The target is acylphosphatase from Methanofollis.

Target sequence: MKTIRVRVTGKVQHVGFRACTRKIATTLGIGGAVRNLQNGTVEIDATGDDAVLEKFLGMIYTCPRVVIRDLEIEDLPLSRYAEFSICRETGQ

Starting nanobody, numbered sequentially along the chain: QVQLVETGGGLVQPGGSLRLSCTASGFLFGFRRMNWVRQAPGKGLEWLSSINNNGAIITYADSVKGRFTISRDNAKNTLYLQMNSLQPDDTAVYFCARSVLVGDRLIMDYWGQGTQVTVSS

This is the structural model for those sequences.
Amino acid sequence: MKTIRVRVTGKVQHVGFRACTRKIATTLGIGGAVRNLQNGTVEIDATGDDAVLEKFLGMIYTCPRVVIRDLEIEDLPLSRYAEFSICRETGQ
Amino acid sequence: QVQLVETGGGLVQPGGSLRLSCTASGFLFGFRRMNWVRQAPGKGLEWLSSINNNGAIITYADSVKGRFTISRDNAKNTLYLQMNSLQPDDTAVYFCARSVLVGDRLIMDYWGQGTQVTVSS
């Protein structure tokens, strides 16, 4: 089990991507959070086993109306989450 | 354990071609940006090329643009470098490397052991 931070670039804001991401994560039992960043990218923190995280990463490409141009992964210290949530950052 | 293993180096005459391979294990290769870097004798590291996870974004150093082609096969966990029109100053140890985003900076966090390419008549 590990925690990753994923930065997603493309047509990823204001197209339902965060809601789609949460639905996928909840179905797979992944804890974490997703948020929009000011530079137009989306940031996802996710905790799970490698096989489940691989499936999660593959499935976010299937979100309707979303175009992922680039995806960057950073390994983080393990963090545990009770659920997968959307973080909203008003004014950002 | 992350492992990167380069193969395909060797001796080639000027104007010749070689194809390098890098087999990856121990990480989600199909979701990571990968790179080729070389070190010529007595010189520092020179970045050559980068390819994002799905191959949609590819960049090259000016020194190899038009001669070298980076590619990947995610089903085989393998990164490739096709090198054409090789010249003696392409002689170097060639490394594959994985990059990681730390804050706003992309850095190479894992390196293979390298494969020697020698271009000589």
């Amino acid at each position: 089990m590990k925690t990753i931070r994923v930065r997603v670039t493309g047509k990823v804001q204001h197209v339902g991507f965060r809601a789609c991401t949460r639905k996928i994560a909840t179905t797979l039992g992944i804890g974490g959070a997703v948020r929009n960043l000011q530079n137009g990218t989306v940031e996802i923190d996710a905790t799970g086993d490698d096989a489940v995280l691989e499936k999660f990463l593959g499935m976010i490409y299937t979100c309707p109306r979303v175009v992922i141009r680039d995806l960057e992964i950073e390994d983080l210290p393990l963090s545990r989450y009770a659920e997968f949530s959307i973080c909203r950052e008003t004014g950002q | 354990q992350v492992q990167l293993v380069e193969t395909g180096g060797g001796l080639v005459q000027p104007g010749g071609s070689l194809r390098l391979s890098c087999t990856a294990s121990g990480f989600l290769f199909g979701f990571r940006r990968m790179n080729w870097v070389r070190q010529a004798p007595g010189k520092g590291l020179e970045w050559l090329s980068s390819i994002n996870n799905n191959g949609a974004i590819i960049t090259y150093a000016d020194s190899v643009k038009g001669r070298f082609t980076i590619s990947r096969d995610n089903a085989k966990n393998t990164l490739y470098l096709q090198m054409n029109s090789l010249q003696p100053d392409d002689t170097a140890v060639y490394f594959c490397a994985r990059s990681v985003l730390v804050g706003d900076r992309l850095i190479m966090d894992y390196w293979g052991q390298g494969t020697q390419v020698t271009v000589s008549s």

All structures and binding outcomes here are computational predictions, and none has been measured experimentally.

## Round 1: R32I, N52H, I57R

The starting nanobody takes R32I in CDR1 and N52H and I57R in CDR2, and predicted affinity falls sharply. Beforehand, binder R32 lies against target I73 and hydrogen-bonds to its backbone. Binder N52 hydrogen-bonds to target D70 and the R69 backbone, while binder I57 rests on D70. The model cannot place the variant reliably, and the loss cannot be assigned to one replacement. The start remains the current lead.

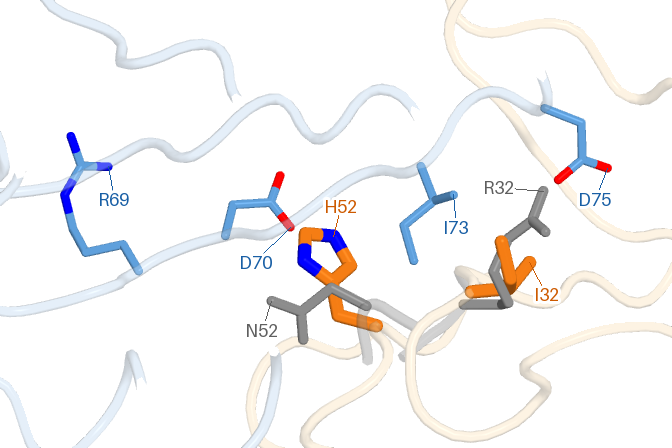
Binder N52H and R32I near target R69, D70, I73 and D75, with old side chains in gray, new ones in orange and target residues in blue. These views use one predicted model apiece and draw its polar contacts as dashes; the text goes by what most predictions agree on, which may be fewer bonds.

## Round 2: N52M, I57K, G103N

With N52M, I57K and G103N, the nanobody is far less likely to bind, by the model. Methionine lacks the amide that suits N52 to target D70, and lysine puts a flexible, charged chain where I57 rested on that residue. G103, in CDR3, only grazes target R7 and E74. No dependable complex emerges to separate these effects, and all three replacements are dropped.

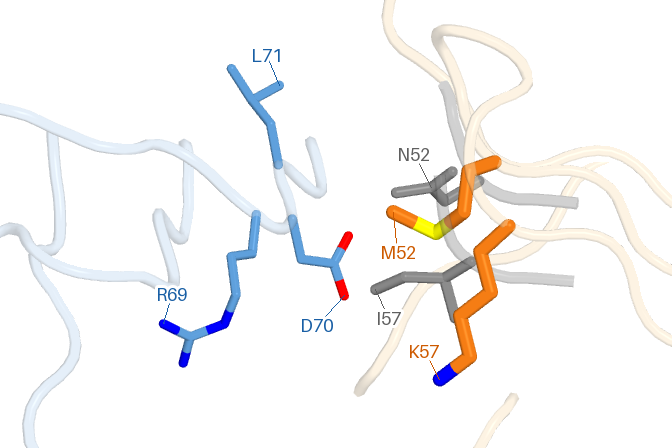
Binder N52M and I57K beside target R69, D70 and L71.

## Round 3: N52D

N52D alone brings a large fall in predicted affinity. Aspartate is nearly the shape of asparagine, but its charged side chain cannot donate hydrogen bonds to target D70 or the R69 backbone. Lost bonding and repulsion from D70 are plausible causes, although the variant's placement is too uncertain to confirm them. N52 stays.

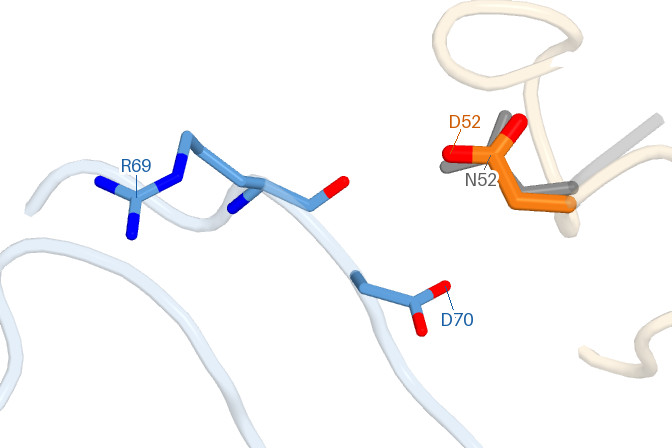
Binder N52D with target R69 and D70.

## Round 4: N53F, I57P, L101I

Combining N53F, I57P and L101I makes binding much less likely, by the model. In the current lead, N53 hydrogen-bonds to Y61 on a target helix, I57 touches target D70, and L101 lies across the target's strand residues R7 and E72. Phenylalanine gives up the hydrogen bond, proline may distort CDR2, and isoleucine moves a branch closer to the CDR3 backbone. Without a credible bound structure, any of these could be responsible, and none is kept.

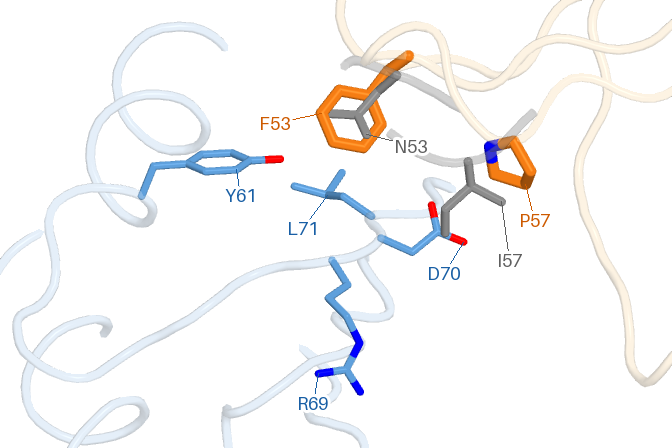
Binder N53F and I57P near target Y61, R69, D70 and L71.

## Round 5: R33S, S99V

R33S and S99V go in together, and predicted affinity rises. Binder R33 had salt bridges to target D70 and E72, whereas serine makes only a hydrogen bond to E72. Position 99 goes from no stable contact to a light touch on E72.

CDR3 contacts also shift. Binder D104 gains a salt bridge to target R7, binder L106 settles on E72, and binder L101 takes over from V100 against E74. These gains may outweigh the lost salt bridges, but neither replacement is tested alone. Both enter the current lead.

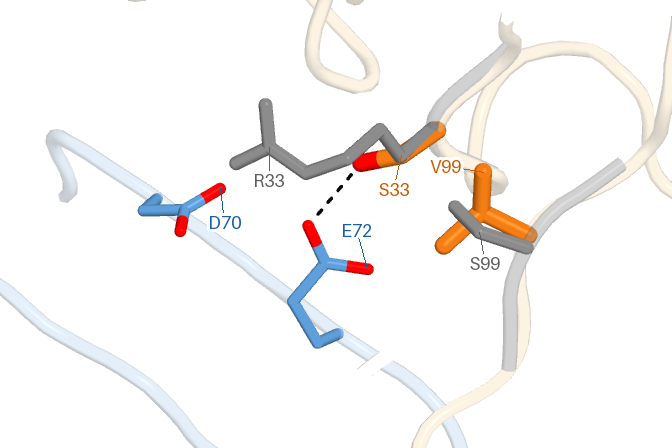
Binder R33S and S99V with target D70 and E72.

## Round 6: R98K, G103A

After R98K and G103A, predicted affinity drops steeply. Binder R98 forms a salt bridge with target D75, and lysine keeps the charge but has less reach and fewer hydrogen-bond donors. Alanine at 103 could restrict the loop where it skims target R7 and E74. Both explanations are tentative because the variant has no well-defined binding position. The current lead is unchanged.

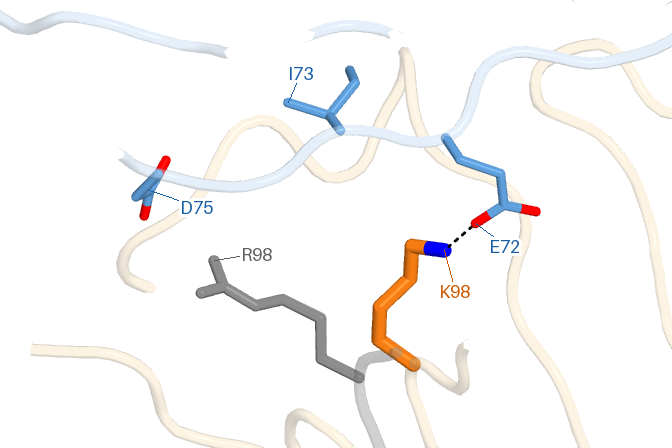
Binder R98K near target E72, I73 and D75.

## Round 7: N53I, L101V, L106Y

The variant carrying N53I, L101V and L106Y is far less likely to bind, by the model. Isoleucine cannot reproduce the hydrogen bond from N53 to target Y61. Binder L101 now pairs backbone to backbone with target I73 and leans on E74, which a shorter valine may not reach. Tyrosine adds bulk where L106 meets target E72. The new contacts cannot be modelled with confidence, and the set is discarded.

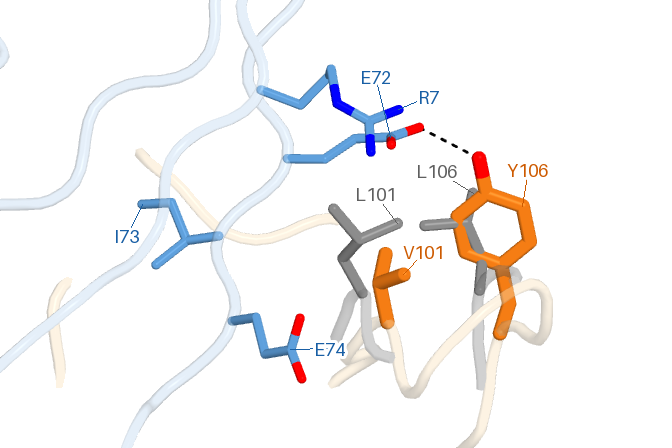
Binder L101V and L106Y among target R7, E72, I73 and E74.

## Round 8: F31T, L106Q

F31T and L106Q send predicted affinity far below that of the current lead. The ring of binder F31 covers L57 and G58 on the target helix, where glycine's lack of a side chain leaves room for it. Binder L106 rests against target E72. Both replacements trade hydrophobic surface for polar groups, which may explain why no convincing complex is found. Neither is retained.

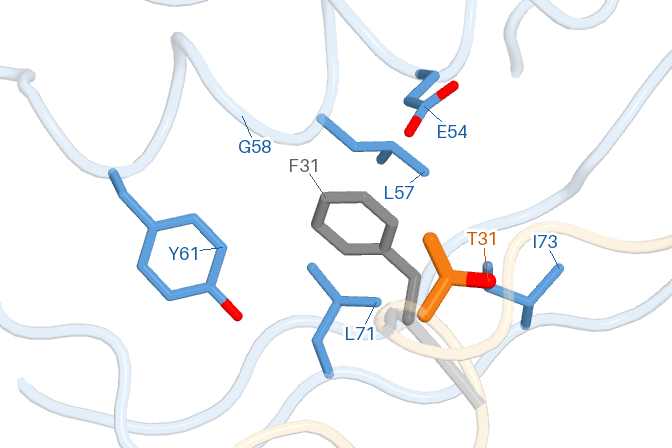
Binder F31T, overlaid on the earlier design's pose, with target E54, L57, G58, Y61, L71 and I73.

## Round 9: S33V

The single replacement S33V leaves the nanobody much less likely to bind, by the model. Serine's hydroxyl hydrogen-bonds to target E72, and valine offers that carboxylate only a branched hydrocarbon. The bound arrangement is unresolved, but the position appears to need a polar partner for E72, which both serine and the earlier arginine supply. The current lead keeps S33.

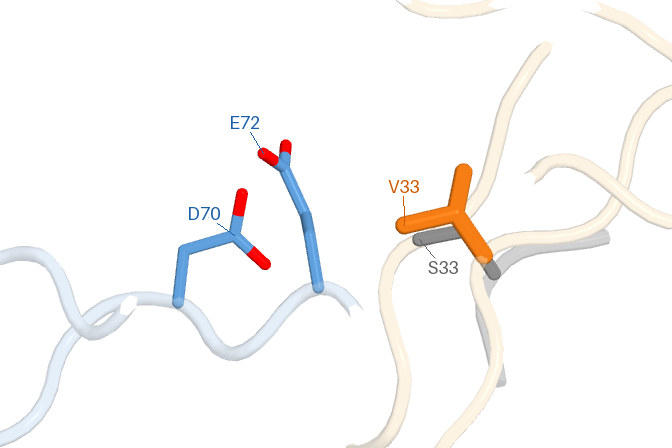
Binder S33V beside target D70 and E72.

## Round 10: V100T

With V100T, predicted affinity rises. Valine only brushes target I73 and D75, while the similarly shaped threonine hydrogen-bonds to the I73 backbone. Adding a hydroxyl without extra bulk probably suits this exposed stretch of strand.

Binder R32 also picks up a hydrogen bond to that backbone and no longer sits near the like-charged target K2, and binder L28 gains contact with target L53. In exchange, binder N52 loses its bond to the R69 backbone and binder L101 leaves E74. V100T joins the current lead.

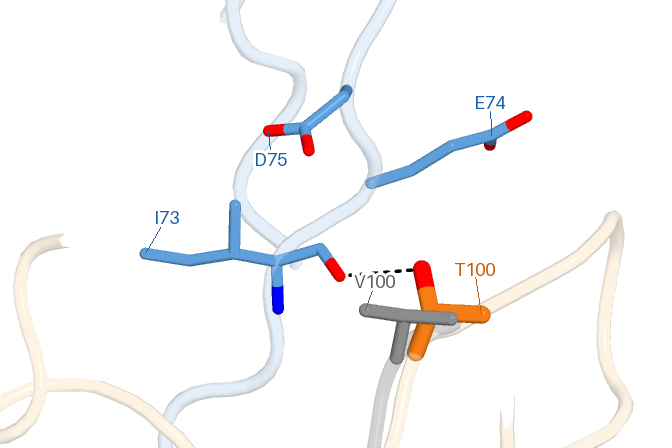
Binder V100T with target I73, E74 and D75.

## Round 11: R32K, R98F, L101W

Together, R32K, R98F and L101W lower predicted affinity by a wide margin. In the current lead, both arginines form salt bridges with target D75, and R32 also holds I73. Phenylalanine removes one charge, and lysine changes the geometry of the other. Tryptophan may crowd the site where L101 touches target R7 and bonds to the I73 backbone. No trustworthy structure distinguishes these possibilities, and the current lead stands.

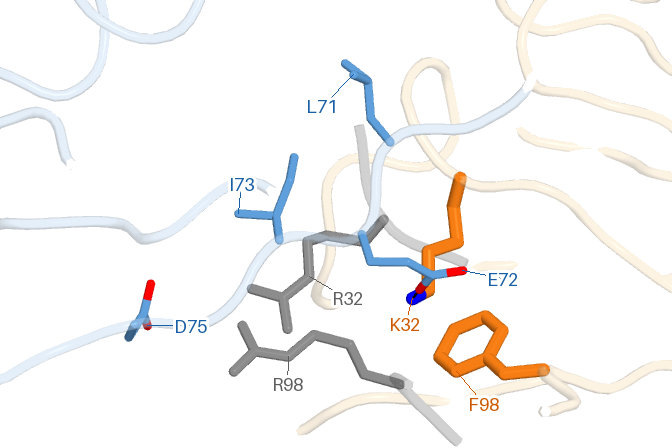
Binder R32K and R98F near target L71, E72, I73 and D75.

## Round 12: S33R, V102R, I107A

S33R, V102R and I107A give a nanobody that is more likely to bind, by the model. The restored R33 replaces serine's hydrogen bond with salt bridges to target D70 and E72, and binder L101 gains packing against E72. Position 102 loses its faint touch on target E74, and position 107 has no lasting contact before or after.

The salt bridges are the most visible explanation, though S33R is not isolated. They also suggest that the gain in round 5 need not have come from removing arginine. All three replacements pass into the current lead.

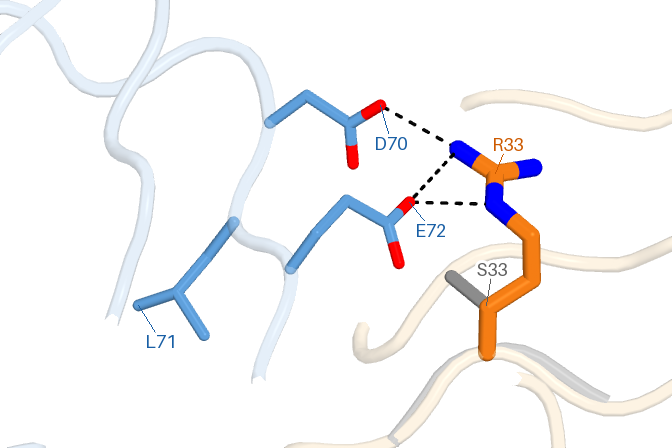
Binder S33R with target D70, L71 and E72.

## Round 13: F31Y, N52H

Pairing F31Y with N52H causes a steep fall in predicted affinity. Binder F31 lies against target E54, L57 and G58. Tyrosine keeps the L57 packing and hydrogen-bonds to the G58 backbone, but loses the rest. Histidine at 52 still bonds to target D70, yet binder I57 no longer rests there. Poorer packing may outweigh the added hydrogen bond, with each replacement's share unknown. The pair is set aside.

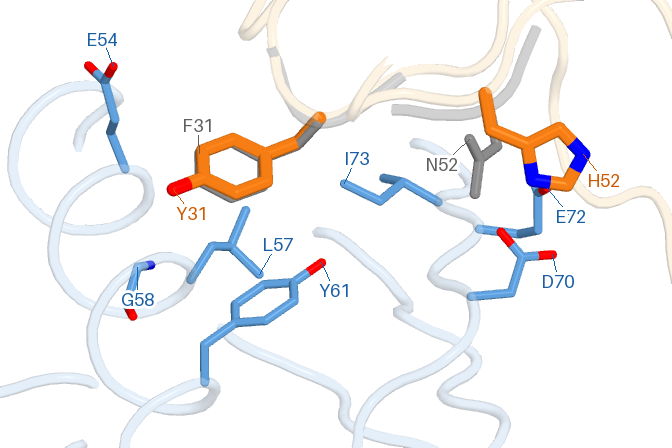
Binder F31Y and N52H with target residues including E54, L57, G58 and D70.

## Round 14: N53L

N53L leaves predicted affinity about level. The hydrogen bond to target Y61 disappears, and leucine instead makes hydrophobic contact with target L71. One interaction seems to compensate for the other, so losing the Y61 bond is unlikely by itself to explain rounds 4 and 7. The current lead retains N53.

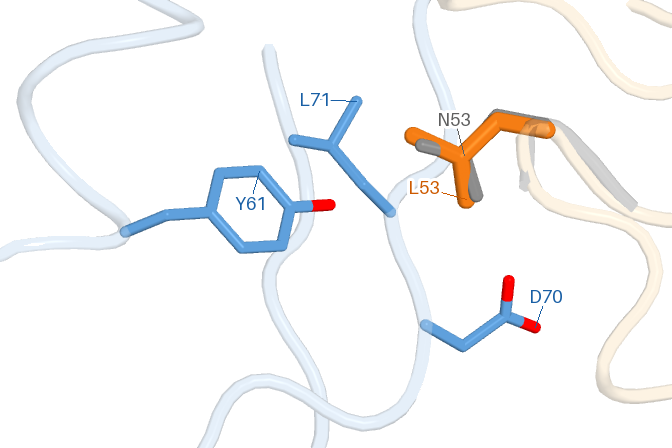
Binder N53L near target Y61, D70 and L71.

## Round 15: R32D

R32D makes the nanobody far less likely to bind, by the model. Arginine lies along target I73, bonds to its backbone and pairs with D75. Aspartate is much shorter and carries the same charge as D75, so it probably forfeits these contacts and adds repulsion. The model finds no reliable way to seat this variant, and R32 stays.

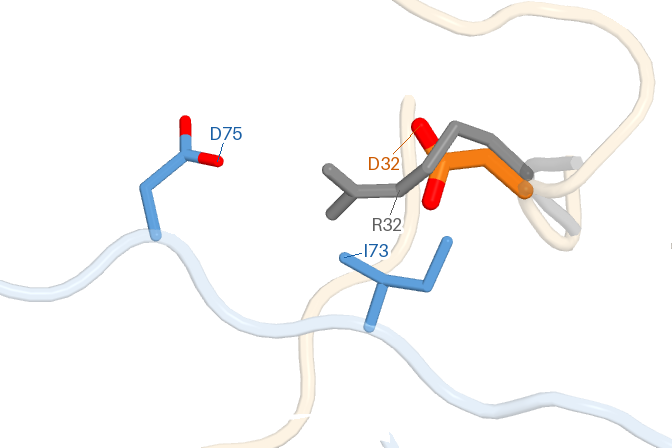
Binder R32D with target I73 and D75.

## Round 16: F31W, T100N, M108L

Under F31W, T100N and M108L, predicted affinity falls. Tryptophan keeps the contacts with target E54, L57 and G58 and extends to Y61 and L71. Asparagine at 100 trades the I73 backbone bond for one to the D75 backbone and touches E74, while position 108 still has no stable target contact. Binder L28 and L101 gain packing on target D50 and E74, respectively.

These mostly added contacts do not readily explain the decline, although losing threonine's bond to I73 may contribute. The replacements are not adopted.

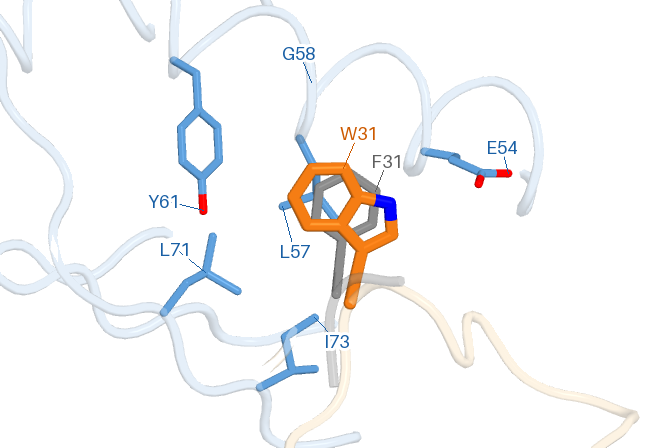
Binder F31W among target E54, L57, G58, Y61, L71 and I73.

## The best design and what the target favors

The highest-ranked design is the current lead from round 12. It differs from the start by S99V, V100T, V102R and I107A, with position 33 back at arginine. Its predicted affinity is far above the start's, and its interface is modelled with confidence.

Final sequence: QVQLVETGGGLVQPGGSLRLSCTASGFLFGFRRMNWVRQAPGKGLEWLSSINNNGAIITYADSVKGRFTISRDNAKNTLYLQMNSLQPDDTAVYFCARVTLRGDRLAMDYWGQGTQVTVSS

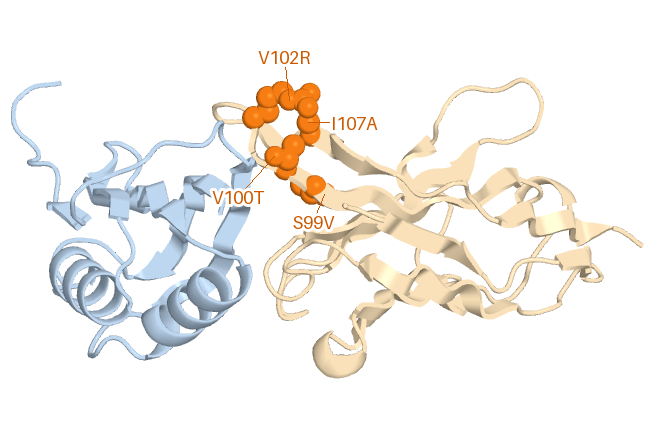
The whole final complex, with the target in pale blue, the binder in pale orange and side chains that differ from the start as orange spheres.

The predictions favor a binder that meets the target's acidic strand, from D70 to D75, with positive charges and hydrogen-bond donors. Binder R32 and R98 pair with D75, binder R33 with D70 and E72, and the neutral amide of binder N52 bonds to D70. Serine is also workable at 33, at least alongside V99. The backbone of target I73 is another anchor, held by binder R32, T100 and the backbone of L101, with threonine preferred over valine at 100.

Around this polar core, the favored design places F31 and L28 on the target helix, rests I57, L101 and L106 on the strands, and pairs D104 with target R7. Binder position 53 accepts either asparagine or leucine.

The clearest things to avoid, by the model, are a negative charge at binder position 32 or 52 and valine at 33. Replacements of F31, I57, R98, L101, G103 and L106 lower predicted affinity only in combinations, never having been tried alone, so the case for keeping each is less direct. Larger side chains and extra contacts do not by themselves ensure a higher predicted affinity.